Side-chain edits in a nanobody against HisA1

A loop histidine, touched by all three CDRs of the starting nanobody, marked this site on HisA1, a histidine biosynthesis isomerase from Ruegeria sp. All structures and outcomes here came from computation, not from measurements of binding.

Target sequence: MMIYPTMELLDGRCVTLDKGNLDAPMIWHVDPVETAKGFAEAGAEWMHLTDFNALQGDSSNQDLVEELIRTAGLPIQLGGGIRSREQAEFWIEKGVGRVVIGTMAAYDPAAVAELAKYYPDQVVLAVDVWQGQVMTEGWRKSGAWTPEAFVKAFGNAPFAGILVTDIDSDMSDLDAQLGLISGLAEQAHSPVIASGVVRSKDDISRLKYLPNISGALVGRALFNKTITLEEAMETAQPNPEPVAEFL

Starting nanobody: EVQLVESGGGLVQPGGSLTLSCAASGFTVSSDYLAWYRQAPGKKRELVAGITMGGSTIQRDSVRGRFTISRDNAKNSVYLQMNSLRAEDTAVYYCVTATQEGMNYFSYWGQGTLVTVSS

Structure prediction before any mutation:
């Protein structure tokens, strides 16, 4: 299972939001560029980047995001404010590894399915779930979609991944969150990536034994130092047979 | 103990230029995130430009190409160069730094400096 160290930006700072609340972000006193380079140095194969200014139609982070793409030393999957083919193509031309698309996909599934076909392995579908409904517009509007119907609407579209976030407030109900993610993974024709479910090393251990889960985002737990990136990646590997170090 | 003191505001004609300065004490400019925010009458505070701990910059679209944030570590100061000023740039400008202690976010704001763009 692949670990995606996750960075979220607001006003040029690394942040964590509680249930998407932009009015009370937790701010991390770290440099975004140096932090991303640290992900590469630790051996991560990908990082996930969310631009919360762009989600609000504010491009203040654009120069910083372009710098991250050029200097982090690993491929980036970028989400936030990608609402058209032109915007997706802009970031692809800037050298982003993947674009993450949610709101546009909910409003125009056919356009996003075509985009995924034209840019193989470069389009990730975002499925943000609140109380059984797909959320759009930065988690502010409930759509007409159930998660199952939404994923099914794309058929065989060749997404690089399907990123599933359960943004419901009851994070103590991990079994229900894993049930949702596993259920969507059974229907999907693309790899499923779990988001918002890793608080500790134990959560990674649970996820890696679920069928059809290809990766997990790890954000808050890295920044609050509950786990290291090296520990997360080690835990996510298949259980190797013990090496004979006892000899 | 952390203090930020802005200067360089004033009255200027449209198309003119100003340089805002922020003198910092109680921390080193090179080790913190620094930003300029502004607040026009009856409006919310908004980001104008920011500079990260590593020296990367961000800026609001409406000021891109006109405003430049910079720091001078030897003088422990941060600057905002404002060119091609417009009436819509009229606001109180605040120098801001942010830090975290454990799980708590803290922001430190200067007193503000008034910029008025008027013919």
């Amino acid at each position: 299972m692949m670990i995606y160290p996750t960075m979220e930006l607001l006003d040029g700072r690394c942040v964590t939001l509680d249930k998407g609340n932009l009015d009370a972000p937790m701010i991390w006193h770290v440099d975004p560029v140096e932090t991303a380079k640290g992900f590469a140095e630790a051996g991560a194969e990908w990082m996930h980047l969310t631009d919360f200014n762009a989600l609000q139609g504010d491009s203040s982070n654009q120069d910083l995001v372009e710098e991250l793409i050029r200097t982090a030393g690993l491929p980036i999957q970028l989400g936030g404010g990608i609402r058209s083919r032109e915007q997706a193509e802009f970031w692809i031309e800037k050298g982003v590894g993947r674009v993450v698309i949610g709101t546009m996909a909910a409003y125009d599934p056919a356009a996003v399915a075509e985009l995924a076909k034209y840019y193989p392995d470069q389009v990730v579908l975002a499925v943000d779930v609140w109380q059984g409904q797909v959320m759009t517009e930065g988690w502010r509007k409930s759509g007409a979609w159930t998660p199952e119907a939404f994923v099914k609407a794309f058929g065989n579209a060749p997404f690089a991944g399907i990123l599933v976030t359960d943004i419901d407030s009851d994070m103590s109900d991990l079994d229900a969150q894993l049930g949702l993610i596993s259920g969507l993974a059974e229907q999907a024709h693309s790899p499923v990536i779990a988001s918002g479910v890793v608080r500790s090393k134990d959560d990674i251990s649970r996820l890696k034994y679920l069928p059809n889960i290809s990766g997990a985002l790890v954000g808050r737990a890295l920044f609050n130092k509950t786990i290291t990136l090296e520990e997360a990646m080690e835990t996510a590997q298949p259980n190797p047979e013990p090496v004979a170090e006892f000899l | 103990e952390v203090q930020l003191v802005e200067s360089g505001g004033g009255l200027v004609q449209p198309g003119g230029s100003l340089t805002l300065s922020c003198a910092a004490s109680g921390f080193t400019v090179s080790s913190d995130y620094l930003a300029w925010y502004r607040q026009a009458p009856g409006k919310k505070r908004e980001l104008v430009a920011g500079i990260t701990m590593g020296g990367s910059t961000i800026q609001r679209d409406s000021v891109r190409g006109r405003f430049t944030i910079s720091r001078d570590n030897a003088k422990n100061s941060v600057y905002l160069q404002m060119n091609s000023l417009r009436a819509e740039d009229t606001a109180v400008y605040y120098c801001v730094t942010a830090t975290q202690e454990g799980m708590n976010y803290f922001s430190y704001w200067g007193q503000g400096t008034l910029v008025t763009v008027s013919s």

Numbering runs sequentially along each chain, without an antibody scheme. The target histidine, His29, met binder Asp32, Met53 and Ala98, while target Asp11 met binder Tyr33, Tyr37, Leu47 and Ile58. CDR2 hydrogen-bonded to target Asp31, Asp63 and Glu67, and CDR3 reached target Arg13 and the stretch from Met26 to His29. Each mutant was compared with the parent, meaning the best design up to that point.

1. S56N, in CDR2, was strongly disfavored by the calculation. Binder Ser56 had hydrogen-bonded to Glu67 on a target helix, and with asparagine the nanobody could not be placed reliably. The short hydroxyl may have met that carboxylate at a distance the longer amide could not match.

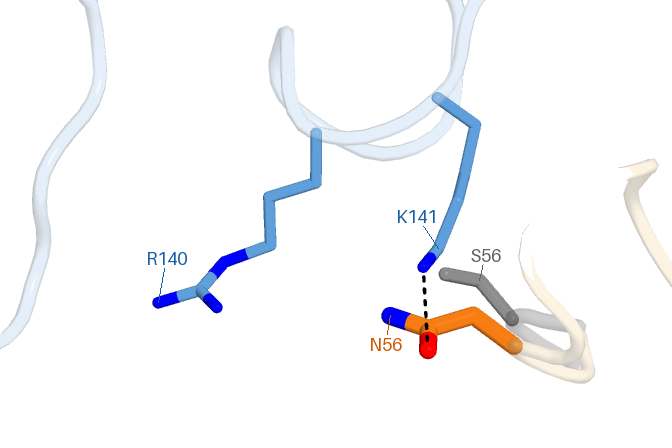
S56N near target Arg140 and Lys141, with the parent overlaid on the new pose, the old side chain gray, the new one orange and target residues blue. Only one of the repeated predictions is pictured each time, with dashes for its possible hydrogen bonds; the description keeps to bonds found in a majority of the models.

2. The calculation also heavily disfavored Y33W, in CDR1. Binder Tyr33 had hydrogen-bonded to the backbone of target Asp11 and rested against target Arg13, whereas the mutant gave no trustworthy complex. Tryptophan is wider and lacks the hydroxyl, and either difference could have mattered.

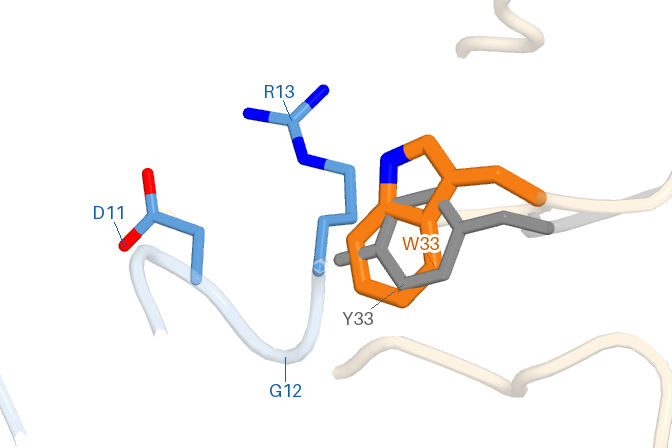
Y33W with target Asp11, Gly12 and Arg13.

3. A98T, in CDR3, was disfavored by a wide margin. The backbone of binder Ala98 had hydrogen-bonded to target His29, but the mutant's placement was uncertain. A branched side chain perhaps obstructed that close backbone approach.

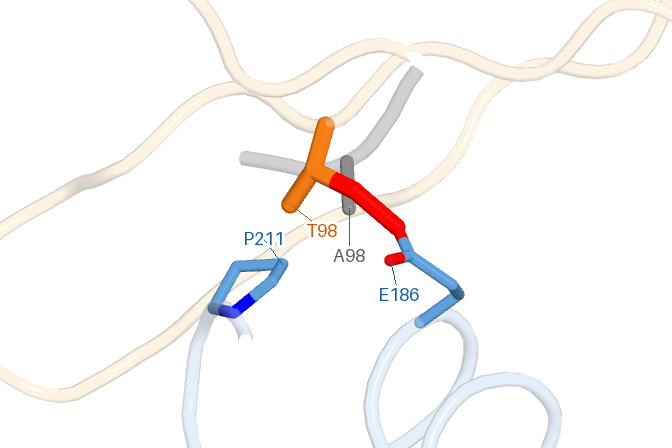
A98T near target Glu186 and Pro211, with the parent overlaid on the new pose.

4. I58V+N104Q was strongly favored by the calculation and became the parent. In CDR2, Val58 kept isoleucine's contacts with target Gly12 and Leu64 but no longer reached Asp11. In CDR3, Gln104 lay against target Met26 and Trp28, where asparagine had lacked a steady partner. Binder Gln100 and Tyr105 gained hydrogen bonds to target His29, and Tyr105 paired backbones with target Ile27, while bonds from binder Tyr105 to target Arg13 and binder Arg64 to target Ser59 disappeared. Less crowding at 58 or longer reach at 104 could have helped, but neither edit was tested alone.

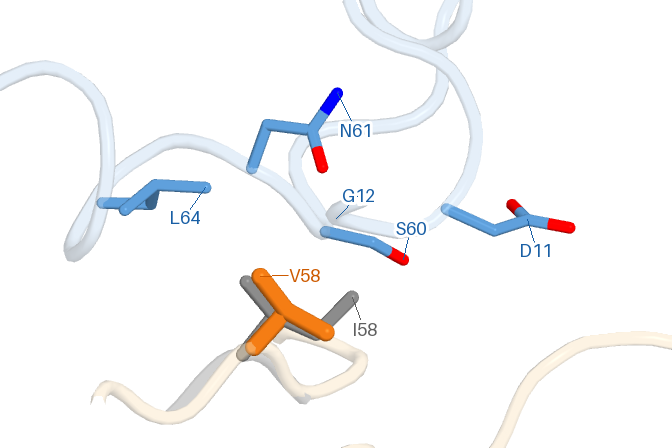
I58V with target Asp11, Gly12, Ser60, Asn61 and Leu64.

5. Q100L, in CDR3, was disfavored. Leucine still touched target His29 but could not supply glutamine's hydrogen bond, and binder Tyr105 lost its own bond to that residue. This suggested that the imidazole was better served by polar neighbors than by hydrocarbon alone.

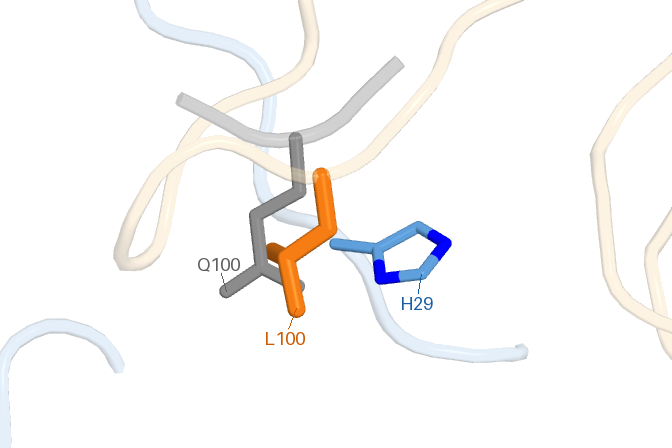
Q100L with target His29.

6. The calculation was indifferent to D32E, in CDR1, so the parent stayed. Binder Asp32 by now only grazed target His29, whereas the longer glutamate lay against it and formed a hydrogen bond. This and new bonds elsewhere, including to target Arg13, may have been offset in CDR3, where Gln100 lost its bond to His29, Gln104 its contact with target Met26, and Tyr105 its backbone pairing with target Ile27.

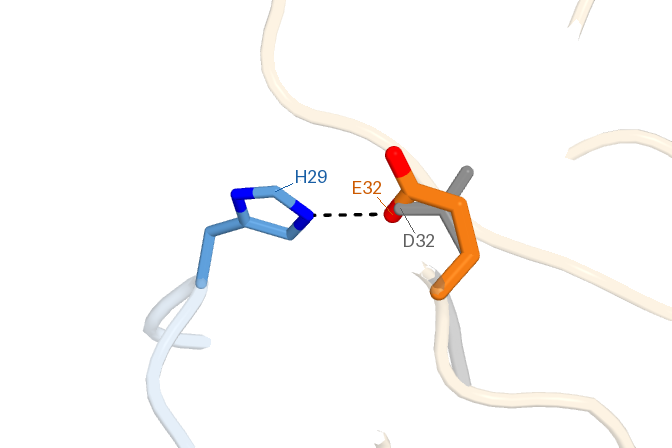
D32E with target His29.

7. D32H was likewise neither favored nor disfavored, and was not kept. The new ring settled against target His29 without a hydrogen bond, and the same CDR3 contacts were lost. Closer packing apparently only balanced that cost.

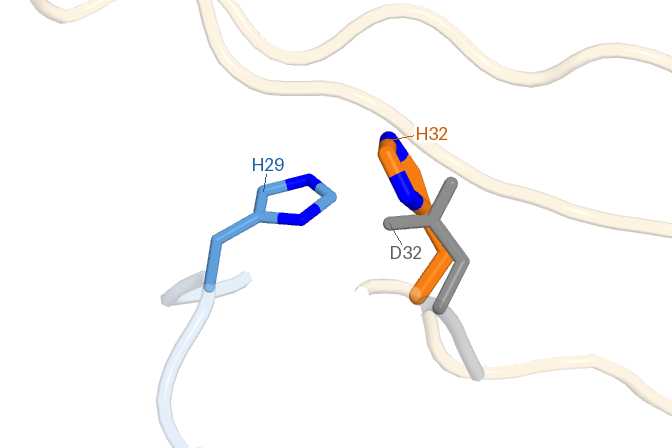
D32H with target His29.

8. D32N was favored by the calculation and carried forward. Binder Asn32 touched and hydrogen-bonded to target His29, and the backbone of binder Ser31 bonded to it too, although the same CDR3 contacts again gave way. A compact, neutral amide may have suited a histidine near target Asp31 better than a carboxylate or a bulky ring did.

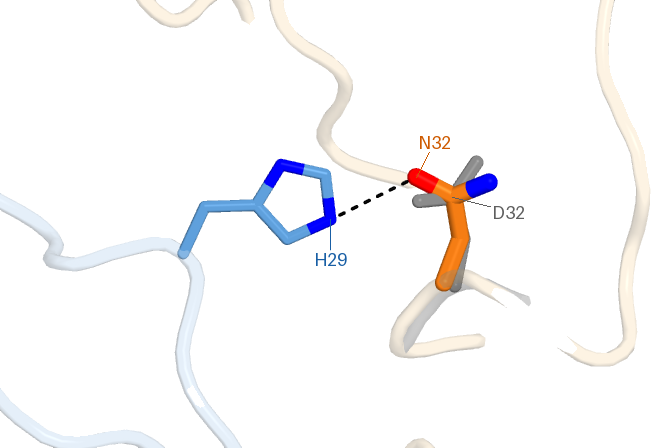
D32N with target His29.

9. The calculation disfavored T52H, in CDR2. Both residues touched target Pro32, but histidine replaced threonine's hydrogen bond to target Asp31 with one to the backbone of target Gly12. Binder Met53 also lost contact with target His29 and Val30, and binder Ser31 lost its bond. The larger ring probably unsettled the fit along this loop, outweighing gains at binder Tyr37 and Ala98.

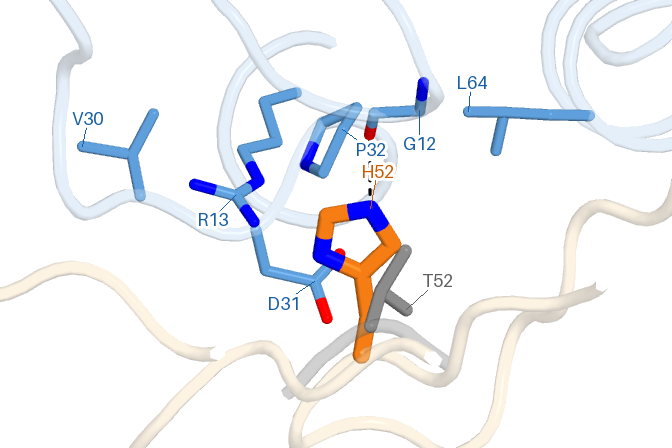
T52H with target Gly12, Val30, Asp31 and Pro32.

10. S107Y, in CDR3, was disfavored as well. Binder Ser107 had no consistent partner, while tyrosine hydrogen-bonded to target Arg13 and lay against both Arg13 and Ile27. The interface gained contacts, so these did not explain the result.

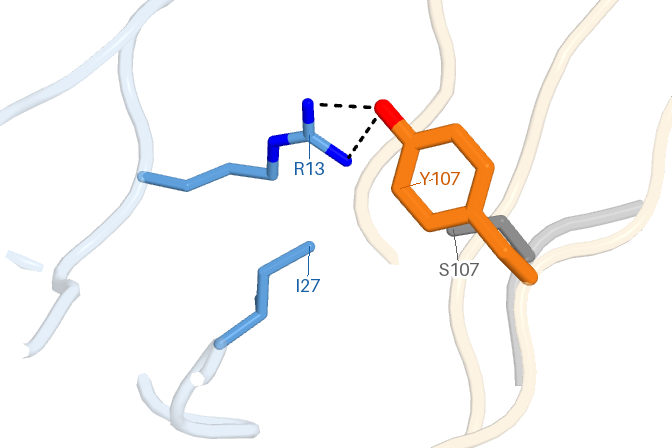
S107Y with target Arg13 and Ile27.

11. S107D was favored, and this mutant became the parent. Where serine had made no lasting contact, aspartate formed a salt bridge with target Arg13, although binder Asp61 lost its hydrogen bond to target Ser59. Set beside the tyrosine result, this suggested that matching the arginine's charge mattered more than covering it.

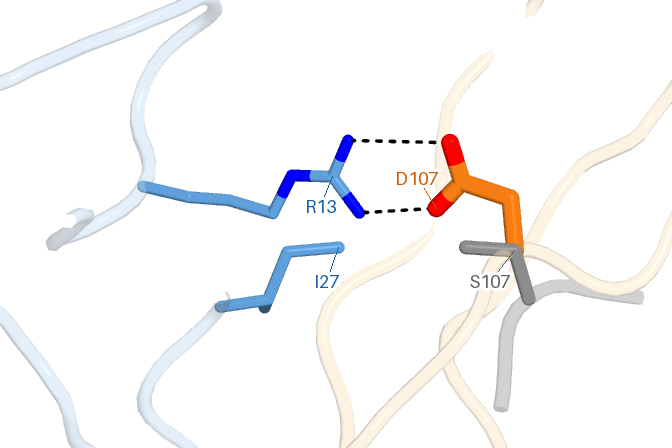
S107D with target Arg13 and Ile27.

12. G54K+V58Y, both in CDR2, was sharply disfavored by the calculation. In the parent, the Gly54 backbone had bonded to target Asp31, and Val58 had touched target Gly12 and Leu64. No dependable arrangement emerged for the mutant. Either larger side chain could have crowded the interface, and this pair could not apportion the blame.

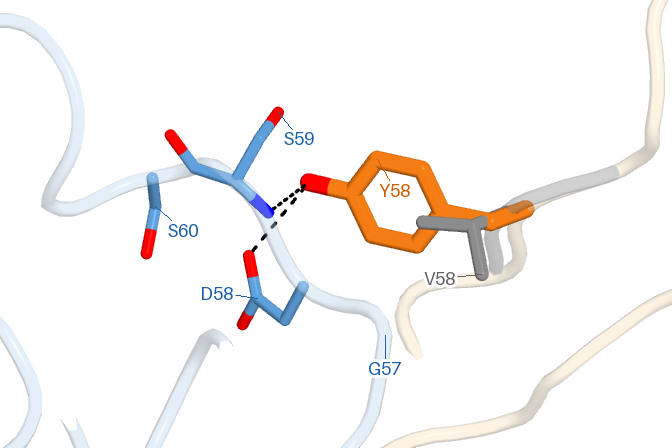
V58Y near target Gly57, Asp58, Ser59 and Ser60, with the parent overlaid on the new pose.

13. V58Y alone was also strongly disfavored. Tyrosine kept valine's partners and added packing and a hydrogen bond at target Asp11. However, binder Tyr33 stopped packing against Asp11, binder Gln59 lost its backbone pairing with target Ser60, and binder Ser31 released target His29. The ring seemed to make room at its neighbors' expense.

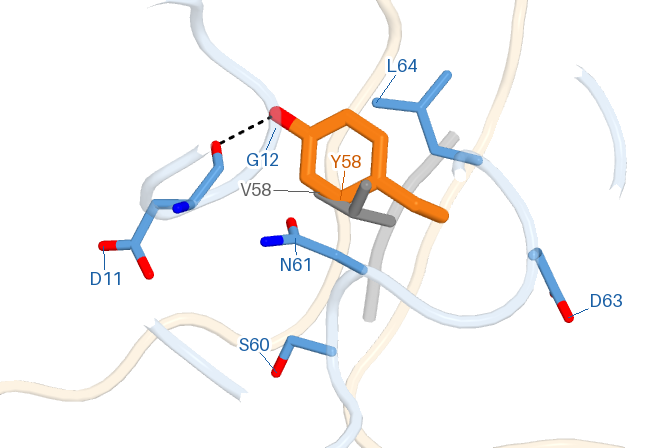
V58Y with target Asp11, Gly12, Ser60 and Leu64.

14. The calculation greatly disfavored V58A. Alanine no longer reached target Leu64 and merely brushed Gly12, Ser60 and Asn61. Hydrogen bonds appeared elsewhere, but binder Tyr33 and Tyr105 lost packing against target Asp11 and Ile27, respectively. Alanine was probably too small for a space in which tyrosine had been too large.

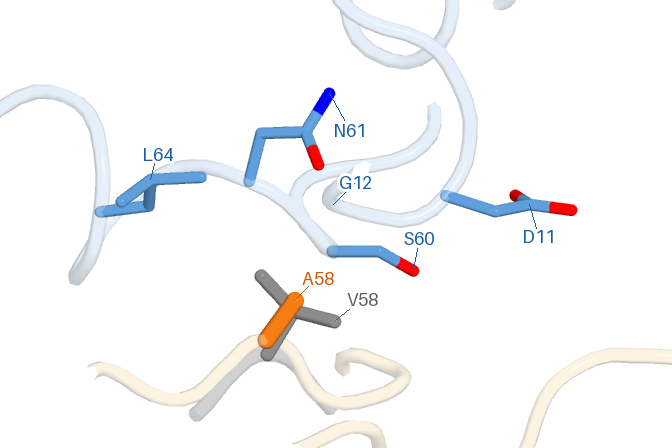
V58A with target Gly12, Ser60, Asn61 and Leu64.

The best design overall was mutant 11, carrying D32N+I58V+N104Q+S107D. The calculation strongly favored it over the start, and its interface was predicted with confidence.

Final nanobody: EVQLVESGGGLVQPGGSLTLSCAASGFTVSSNYLAWYRQAPGKKRELVAGITMGGSTVQRDSVRGRFTISRDNAKNSVYLQMNSLRAEDTAVYYCVTATQEGMQYFDYWGQGTLVTVSS

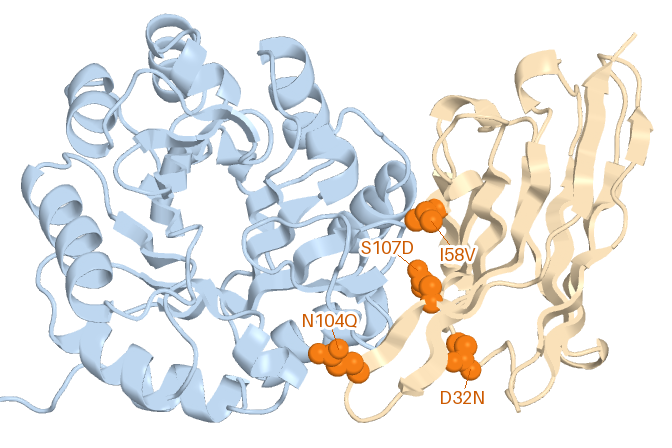
The whole final complex, with the target pale blue, the binder pale orange and side chains that differ from the start as orange spheres.

The predictions favored a binder that met this largely acidic site with hydrogen bonds and closely sized side chains. Binder Tyr33, Tyr37 and Leu47 surrounded target Asp11. Binder Thr52 and Gly54 held target Asp31, binder Ser56 met target Glu67, and binder Gln59 and Arg64 engaged target Asp63. Binder Ser31, Met53 and Tyr105 covered target His29.

On the binder, the preferred side chains were a modest branched hydrophobe at 58, a carboxylate at 107 facing target Arg13, small hydroxyl residues at 52 and 56, and neutral amides at 32 and 100, although neither amide kept a steady contact in the final model. Gln104 was retained without separate evidence of its value. The predictions argued against added bulk at 33, 52, 56 and 98, leucine at 100, tyrosine at 107, and either an aromatic ring or a lone methyl at 58.